Side-chain edits in a nanobody against a cupin domain-containing protein

The target is a cupin domain-containing protein from Pseudomonadota.

Target sequence: MSSVAVNLRQALDTIPDDQPFSLLGHHRCDEESMVGVITIHNTRPDGCWERHPRGDELLVILDGRMTMRVRQPDGALLAHELAPGHALLIPRGLPHTATLHTPSIKVLFVTPRYGTEEWVEPVPAG

Starting nanobody, numbered sequentially along the chain: EVQLVESGGGLVQPGGSLRLSCAASGFTLSVYGTSWVRQAPGKGLEWIGRIRITGLAIYNPSLESLVTISRDNSKNTLYLQMNSLRAEDTATYYCARATIGASDEGLDFDYWGQGTTVTVSS

Predicted structure:
Amino acid sequence: MSSVAVNLRQALDTIPDDQPFSLLGHHRCDEESMVGVITIHNTRPDGCWERHPRGDELLVILDGRMTMRVRQPDGALLAHELAPGHALLIPRGLPHTATLHTPSIKVLFVTPRYGTEEWVEPVPAG
Amino acid sequence: EVQLVESGGGLVQPGGSLRLSCAASGFTLSVYGTSWVRQAPGKGLEWIGRIRITGLAIYNPSLESLVTISRDNSKNTLYLQMNSLRAEDTATYYCARATIGASDEGLDFDYWGQGTTVTVSS
């Protein structure tokens, strides 16, 4: 399964009048997920990676701008440009790393409570 | 060189509070997962909690109401606030840096502090 970014306003604006919703995806988790909001400050170098083996992650950007790079199951690195009103669904176990373009970002998160792995690895060029 | 130095341990009465500090050097706390772990006399290691690089703290469910983990990035220091201490909280408390790629609730650490001892006794 690939990571998916969605412009939420655009998704809402393009729903046909005879269809009541747009399903963005599913969130699966082995245990509980945490649902919350966080401000993340742009104080760390590029190349801080994480992955969540025990569940999917949903992020909704409320403020700020960022690029989230997600390693896909086929090994490709997919870059998502995210701005306020964008949602990103990251399937379980996919490594991802953020580059912030503003002094901070404000994010609503739905993320697995346990099992997160973190490491430092240079971001490939491109 | 990577170092972790705990401080703030000591003797405290039941019901008391204590804040432990962990000064890190040789690496930046904001880019590595760092945990608090304790070991009571004659017992195994017990994971207390971890602060993720994003700043999000997660805790052992059995201790969550008793502890708070925080980080001051300007001082490269991790804190453990403990409240309503009981005799069973008597232990040596360690901060430890997770092995690269290790799960955040695990005990897979590549660097440990020497520990600071907390004794809860009337």

Every structure and every effect on binding here is a computed prediction, presumably a reasonable guess, and none has been measured.

What is your verdict on Leu56Tyr, in the binder's CDR2: a help, a hindrance, or neither? A predicted hindrance, compared with the starting design, which is our reference until a candidate beats it. Leu56 rests against the target's Met34 and Phe109, a hydrophobic pair well suited to leucine. With tyrosine, the binder cannot be placed reliably on the target, perhaps because the larger ring and its hydroxyl fit this patch poorly.

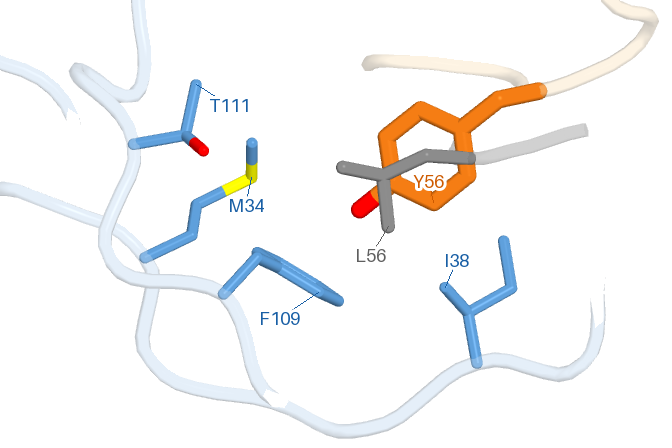
Leu56Tyr, with the old side chain in gray, the new one in orange, and target residues Met34, Ile38, Phe109 and Thr111 in blue. These views use one predicted model apiece and draw its polar contacts as dashes; the description keeps to bonds found in a majority of the models.

Does Asp104Thr, in CDR3, compromise binding relative to the reference? Yes, it is predicted to. Asp104 hydrogen-bonds to the backbone of the target's Gly115 and Thr116, and its own backbone also pairs with Thr116. This candidate's position on the target is uncertain, which suggests that a single hydroxyl cannot stand in for the carboxylate.

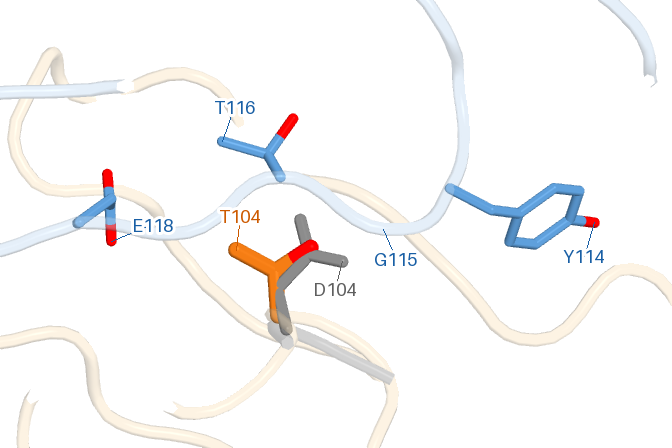
Asp104Thr beside target residues Tyr114, Gly115, Thr116 and Glu118.

Would you say Gly33Lys, in CDR1, makes a better or a worse binder? A worse one, as modelled. Gly33 only grazes the target's Glu118. Lysine could in principle pair with that acid, but no dependable complex emerges, so there may be too little room for a long side chain.

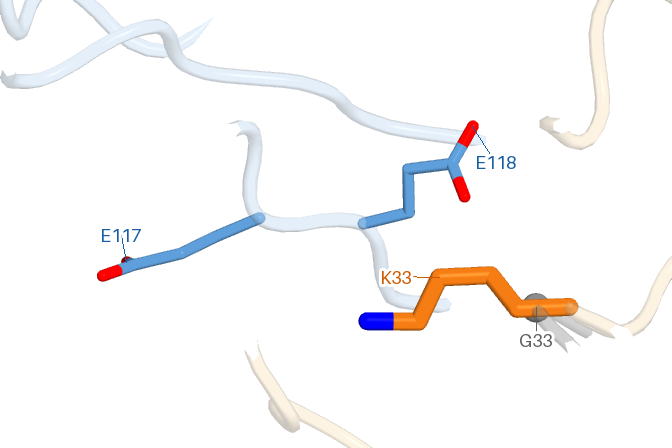
Gly33Lys near the target's Glu117 and Glu118.

Tell me plainly, does Arg52Gln in CDR2 help or harm? It harms predicted binding. Arg52 hydrogen-bonds to the target's Thr116 and to the backbone of Pro112 and Arg113, while lying against Thr116 and Glu118. Glutamine is shorter, neutral and has fewer hydrogen-bond donors, which may be why the binder's placement becomes doubtful.

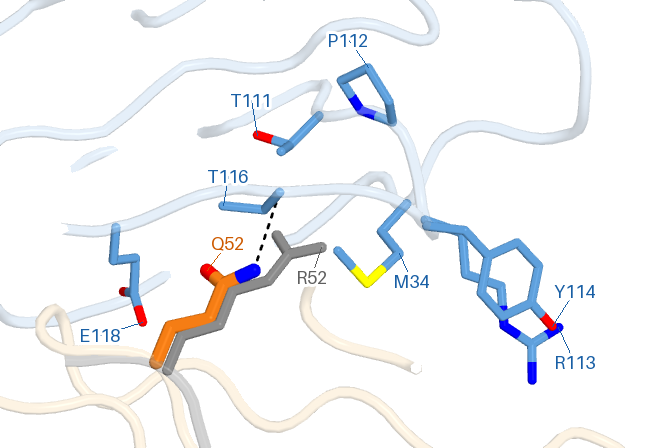
Arg52Gln with target residues including Pro112, Arg113, Thr116 and Glu118.

In your opinion, does Asp104Lys push affinity up or down? Down, by the prediction, and the binding arrangement is unclear. Aspartate can accept hydrogen bonds from the backbone at the target's Gly115 and Thr116. The long, positive side chain of lysine is a donor, and presumably cannot take over that job.

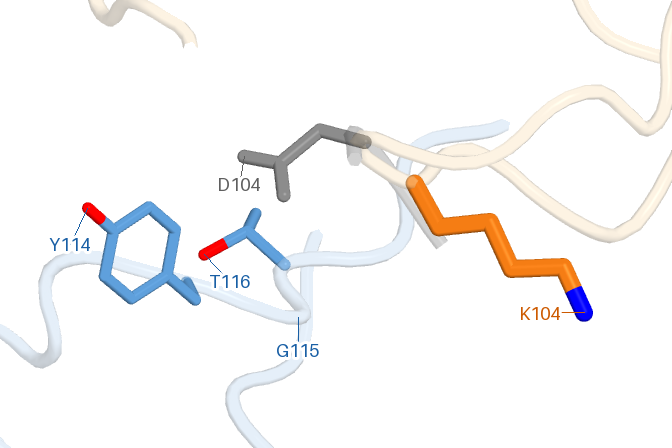
Asp104Lys laid onto the earlier design's pose, beside target residues Tyr114, Gly115 and Thr116.

Does Asp104His reduce binding to the target? Yes, modelled binding falls, and the candidate has no well-defined docking position. Histidine can accept a hydrogen bond, but its bulky ring probably cannot reproduce the fit of a small carboxylate against the same target loop.

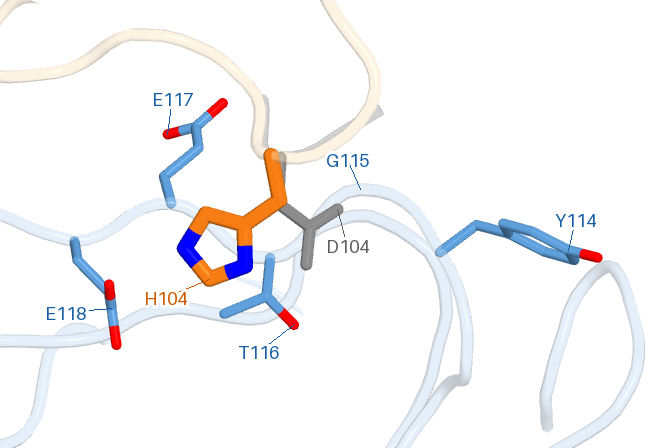
Asp104His alongside the target stretch from Tyr114 to Glu118.

And your verdict on Asp104Leu: help, hindrance, or neither? A hindrance to predicted binding, with no trustworthy complex. Leucine branches much as aspartate does, but its side chain cannot hydrogen-bond to the target's backbone. Shape alone seems insufficient here.

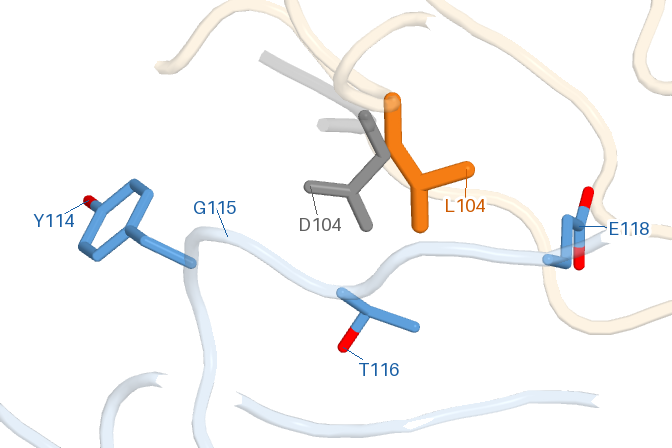
Asp104Leu with the target's Tyr114, Gly115, Thr116 and Glu118.

Does Glu105Asp, in CDR3, compromise binding? No, it is a large predicted improvement, and this candidate becomes the reference. Both acids form a salt bridge with the target's Arg54 and lean on Tyr114, though aspartate gives up a hydrogen bond to the backbone of Gly115.

The gains lie elsewhere. The binder's framework Trp47 now meets the target's Tyr114, the backbone of binder Tyr59 hydrogen-bonds to that same tyrosine, and binder Ser103 hydrogen-bonds to target Arg54. Plausibly, an acid shorter by one methylene lets the surrounding surfaces settle together while keeping the charge pair.

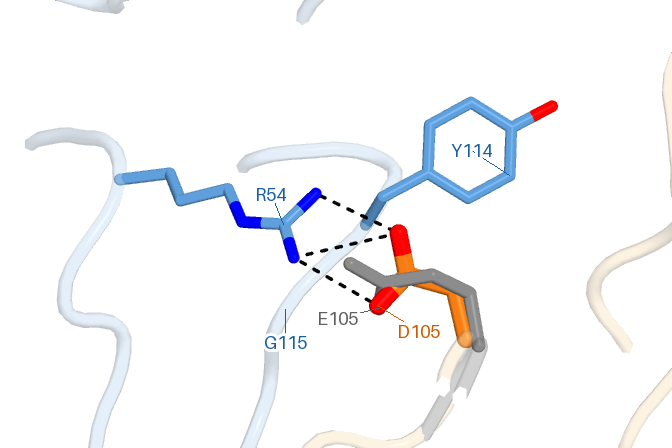
Glu105Asp beside target residues Arg54, Tyr114 and Gly115.

With Asp105 in place, does Asp104Leu make a better or a worse binder? A far worse one, the prediction says. In this reference Asp104 lies against the target's Gly115 and Thr116 and still bonds to their backbone. Leucine again leaves the complex uncertain, so the neighbouring edit apparently does not make those bonds dispensable.

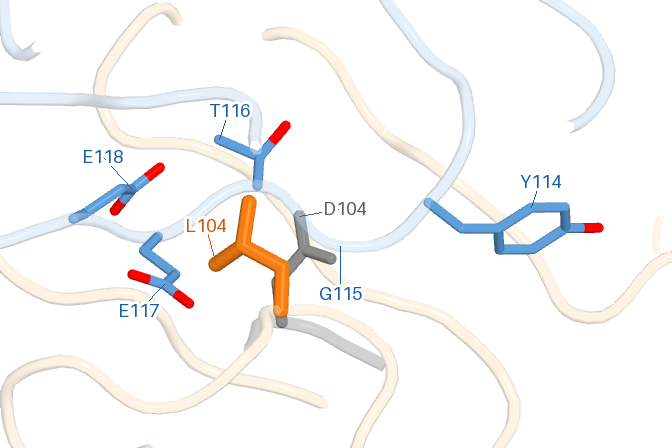
Asp104Leu alongside target residues Tyr114 through Glu118.

Plainly now, does Arg52Val help or harm? It greatly harms modelled binding, and no reliable placement is found. Valine is short and nonpolar, so it presumably forfeits arginine's hydrogen bonds to the target's Pro112, Arg113 and Thr116.

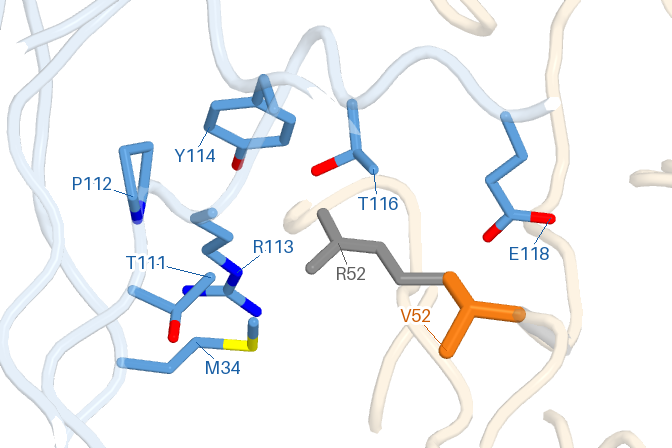
Arg52Val with target residues including Pro112, Arg113 and Thr116.

Which way do you think Arg52Tyr pushes affinity? Sharply down, as computed, with the binder's position in doubt. Tyrosine offers bulk and a hydroxyl, yet fails as glutamine and valine do. The likely need is for arginine's combination of reach, multiple donors and positive charge near the target's Glu118.

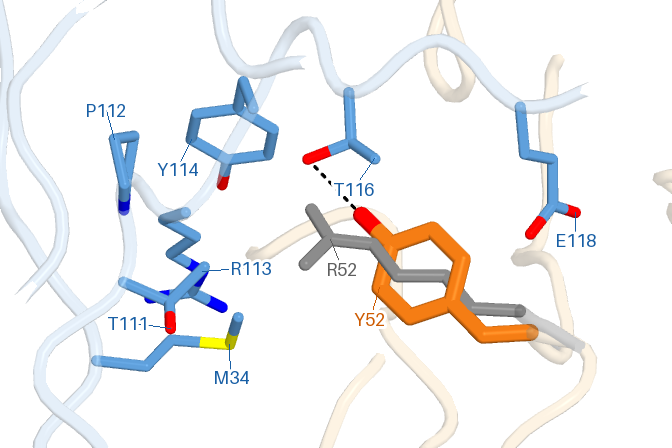
Arg52Tyr with target residues including Pro112, Arg113, Thr116 and Glu118.

Does Thr34Met, in the binder's CDR1, reduce binding? No, predicted binding increases, and the edit joins Glu105Asp in the reference. Neither threonine nor methionine makes steady contact with the target. Elsewhere, binder Ile58 gains contact with target Tyr114, while binder Arg71 comes near target Arg44, an ordinarily unfavorable meeting of like charges. Methionine may act through the nanobody's internal packing, but the contacts do not settle the cause.

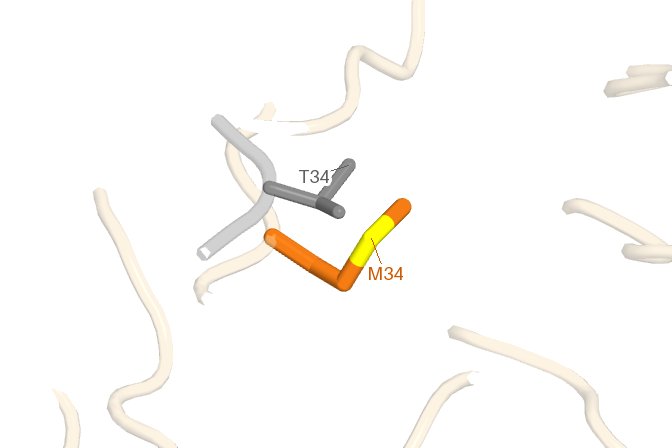
Thr34Met in the binder, with no target residue close enough to be drawn.

How would you judge Ile53Asp, in CDR2: help, hindrance, or neither? A severe hindrance in the prediction. Ile53 nestles against the target's Arg44, Cys48 and Glu118, and its backbone hydrogen-bonds to Arg44 and Glu118. Aspartate yields no convincing complex, probably because it removes nonpolar surface and brings a negative charge beside Glu118.

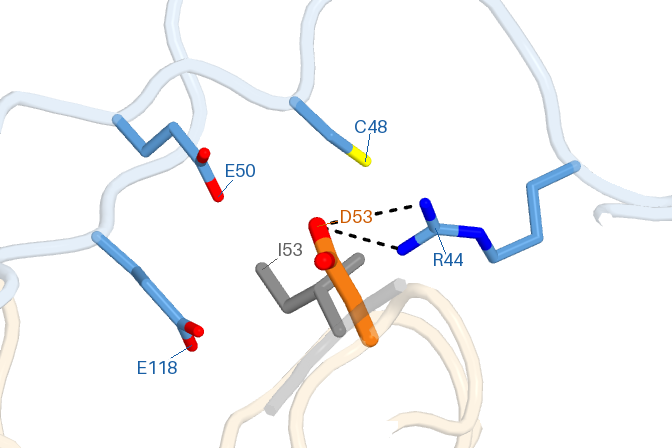
Ile53Asp among target residues Arg44, Cys48, Glu50 and Glu118.

Does Gly101Asn, in CDR3, compromise binding relative to the reference? Yes, predicted binding suffers badly. The backbone-to-backbone hydrogen bond with the target's Glu118 survives, and asparagine adds contact with Trp119, but binder Thr54 loses touch with target Ile40. These small changes hardly explain so large a drop. The loop may need a backbone shape that glycine adopts more easily.

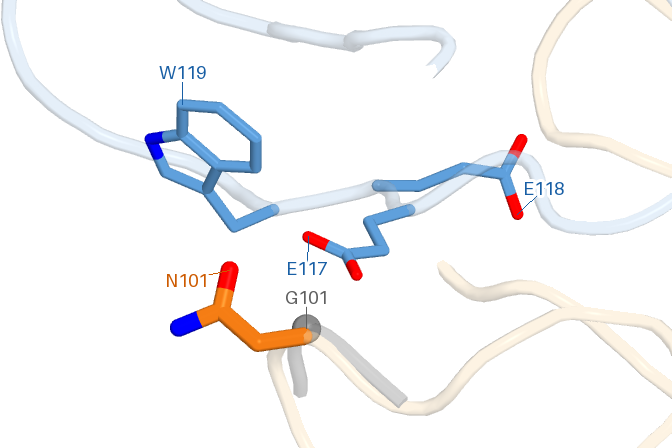
Gly101Asn beside the target's Glu117, Glu118 and Trp119.

Could I trouble you to assess whether Ile100Pro, in CDR3, makes a better or a worse binder? A better one, as modelled, and the edit is kept. Ile100 rests on the target's Trp119, whereas proline only brushes Glu118 and Trp119. Since direct contact shrinks, the benefit may come from proline stiffening the loop next to the backbone bond made by Gly101.

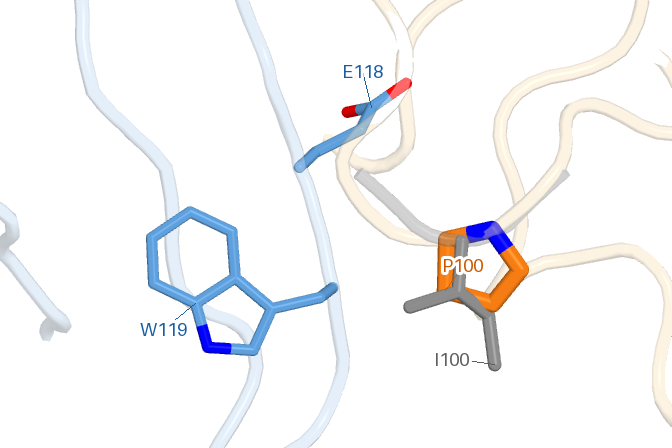
Ile100Pro near the target's Glu118 and Trp119.

The best design of the series carries Thr34Met/Ile100Pro/Glu105Asp. It is predicted to bind far better than the start, and its interface is modelled with confidence.

Final sequence: EVQLVESGGGLVQPGGSLRLSCAASGFTLSVYGMSWVRQAPGKGLEWIGRIRITGLAIYNPSLESLVTISRDNSKNTLYLQMNSLRAEDTATYYCARATPGASDDGLDFDYWGQGTTVTVSS

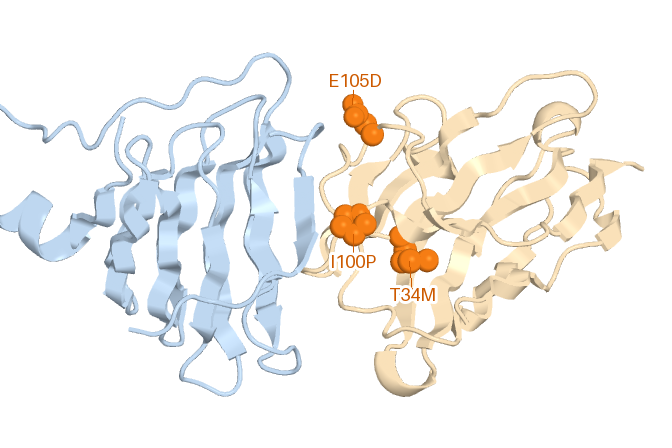
The whole final complex, with the target in pale blue, the binder in pale orange, and the Thr34Met/Ile100Pro/Glu105Asp side chains as orange spheres.

So what does this target want from a binder? The predictions favor hydrogen bonds along its stretch from Pro112 to Glu118, many of them to backbone. On the binder, that means arginine at 52, aspartate at 104 and glycine at 101. At 105 they favor aspartate over glutamate as the partner for target Arg54, with binder Trp47, Ile58, Tyr59 and Pro61 gathered around target Tyr114. Binder Glu64 also pairs with target Arg113, though no candidate tests it.

Aliphatic side chains suit binder positions 53 and 56, the first facing the target's Cys48 and the second its Met34 and Phe109. Methionine at binder position 34 and proline at 100 are favored despite little or no contact, perhaps for shaping the loops. The predictions argue against replacing the binder's Arg52 or Asp104, and against an acid at 53, tyrosine at 56, lysine at 33 or asparagine at 101.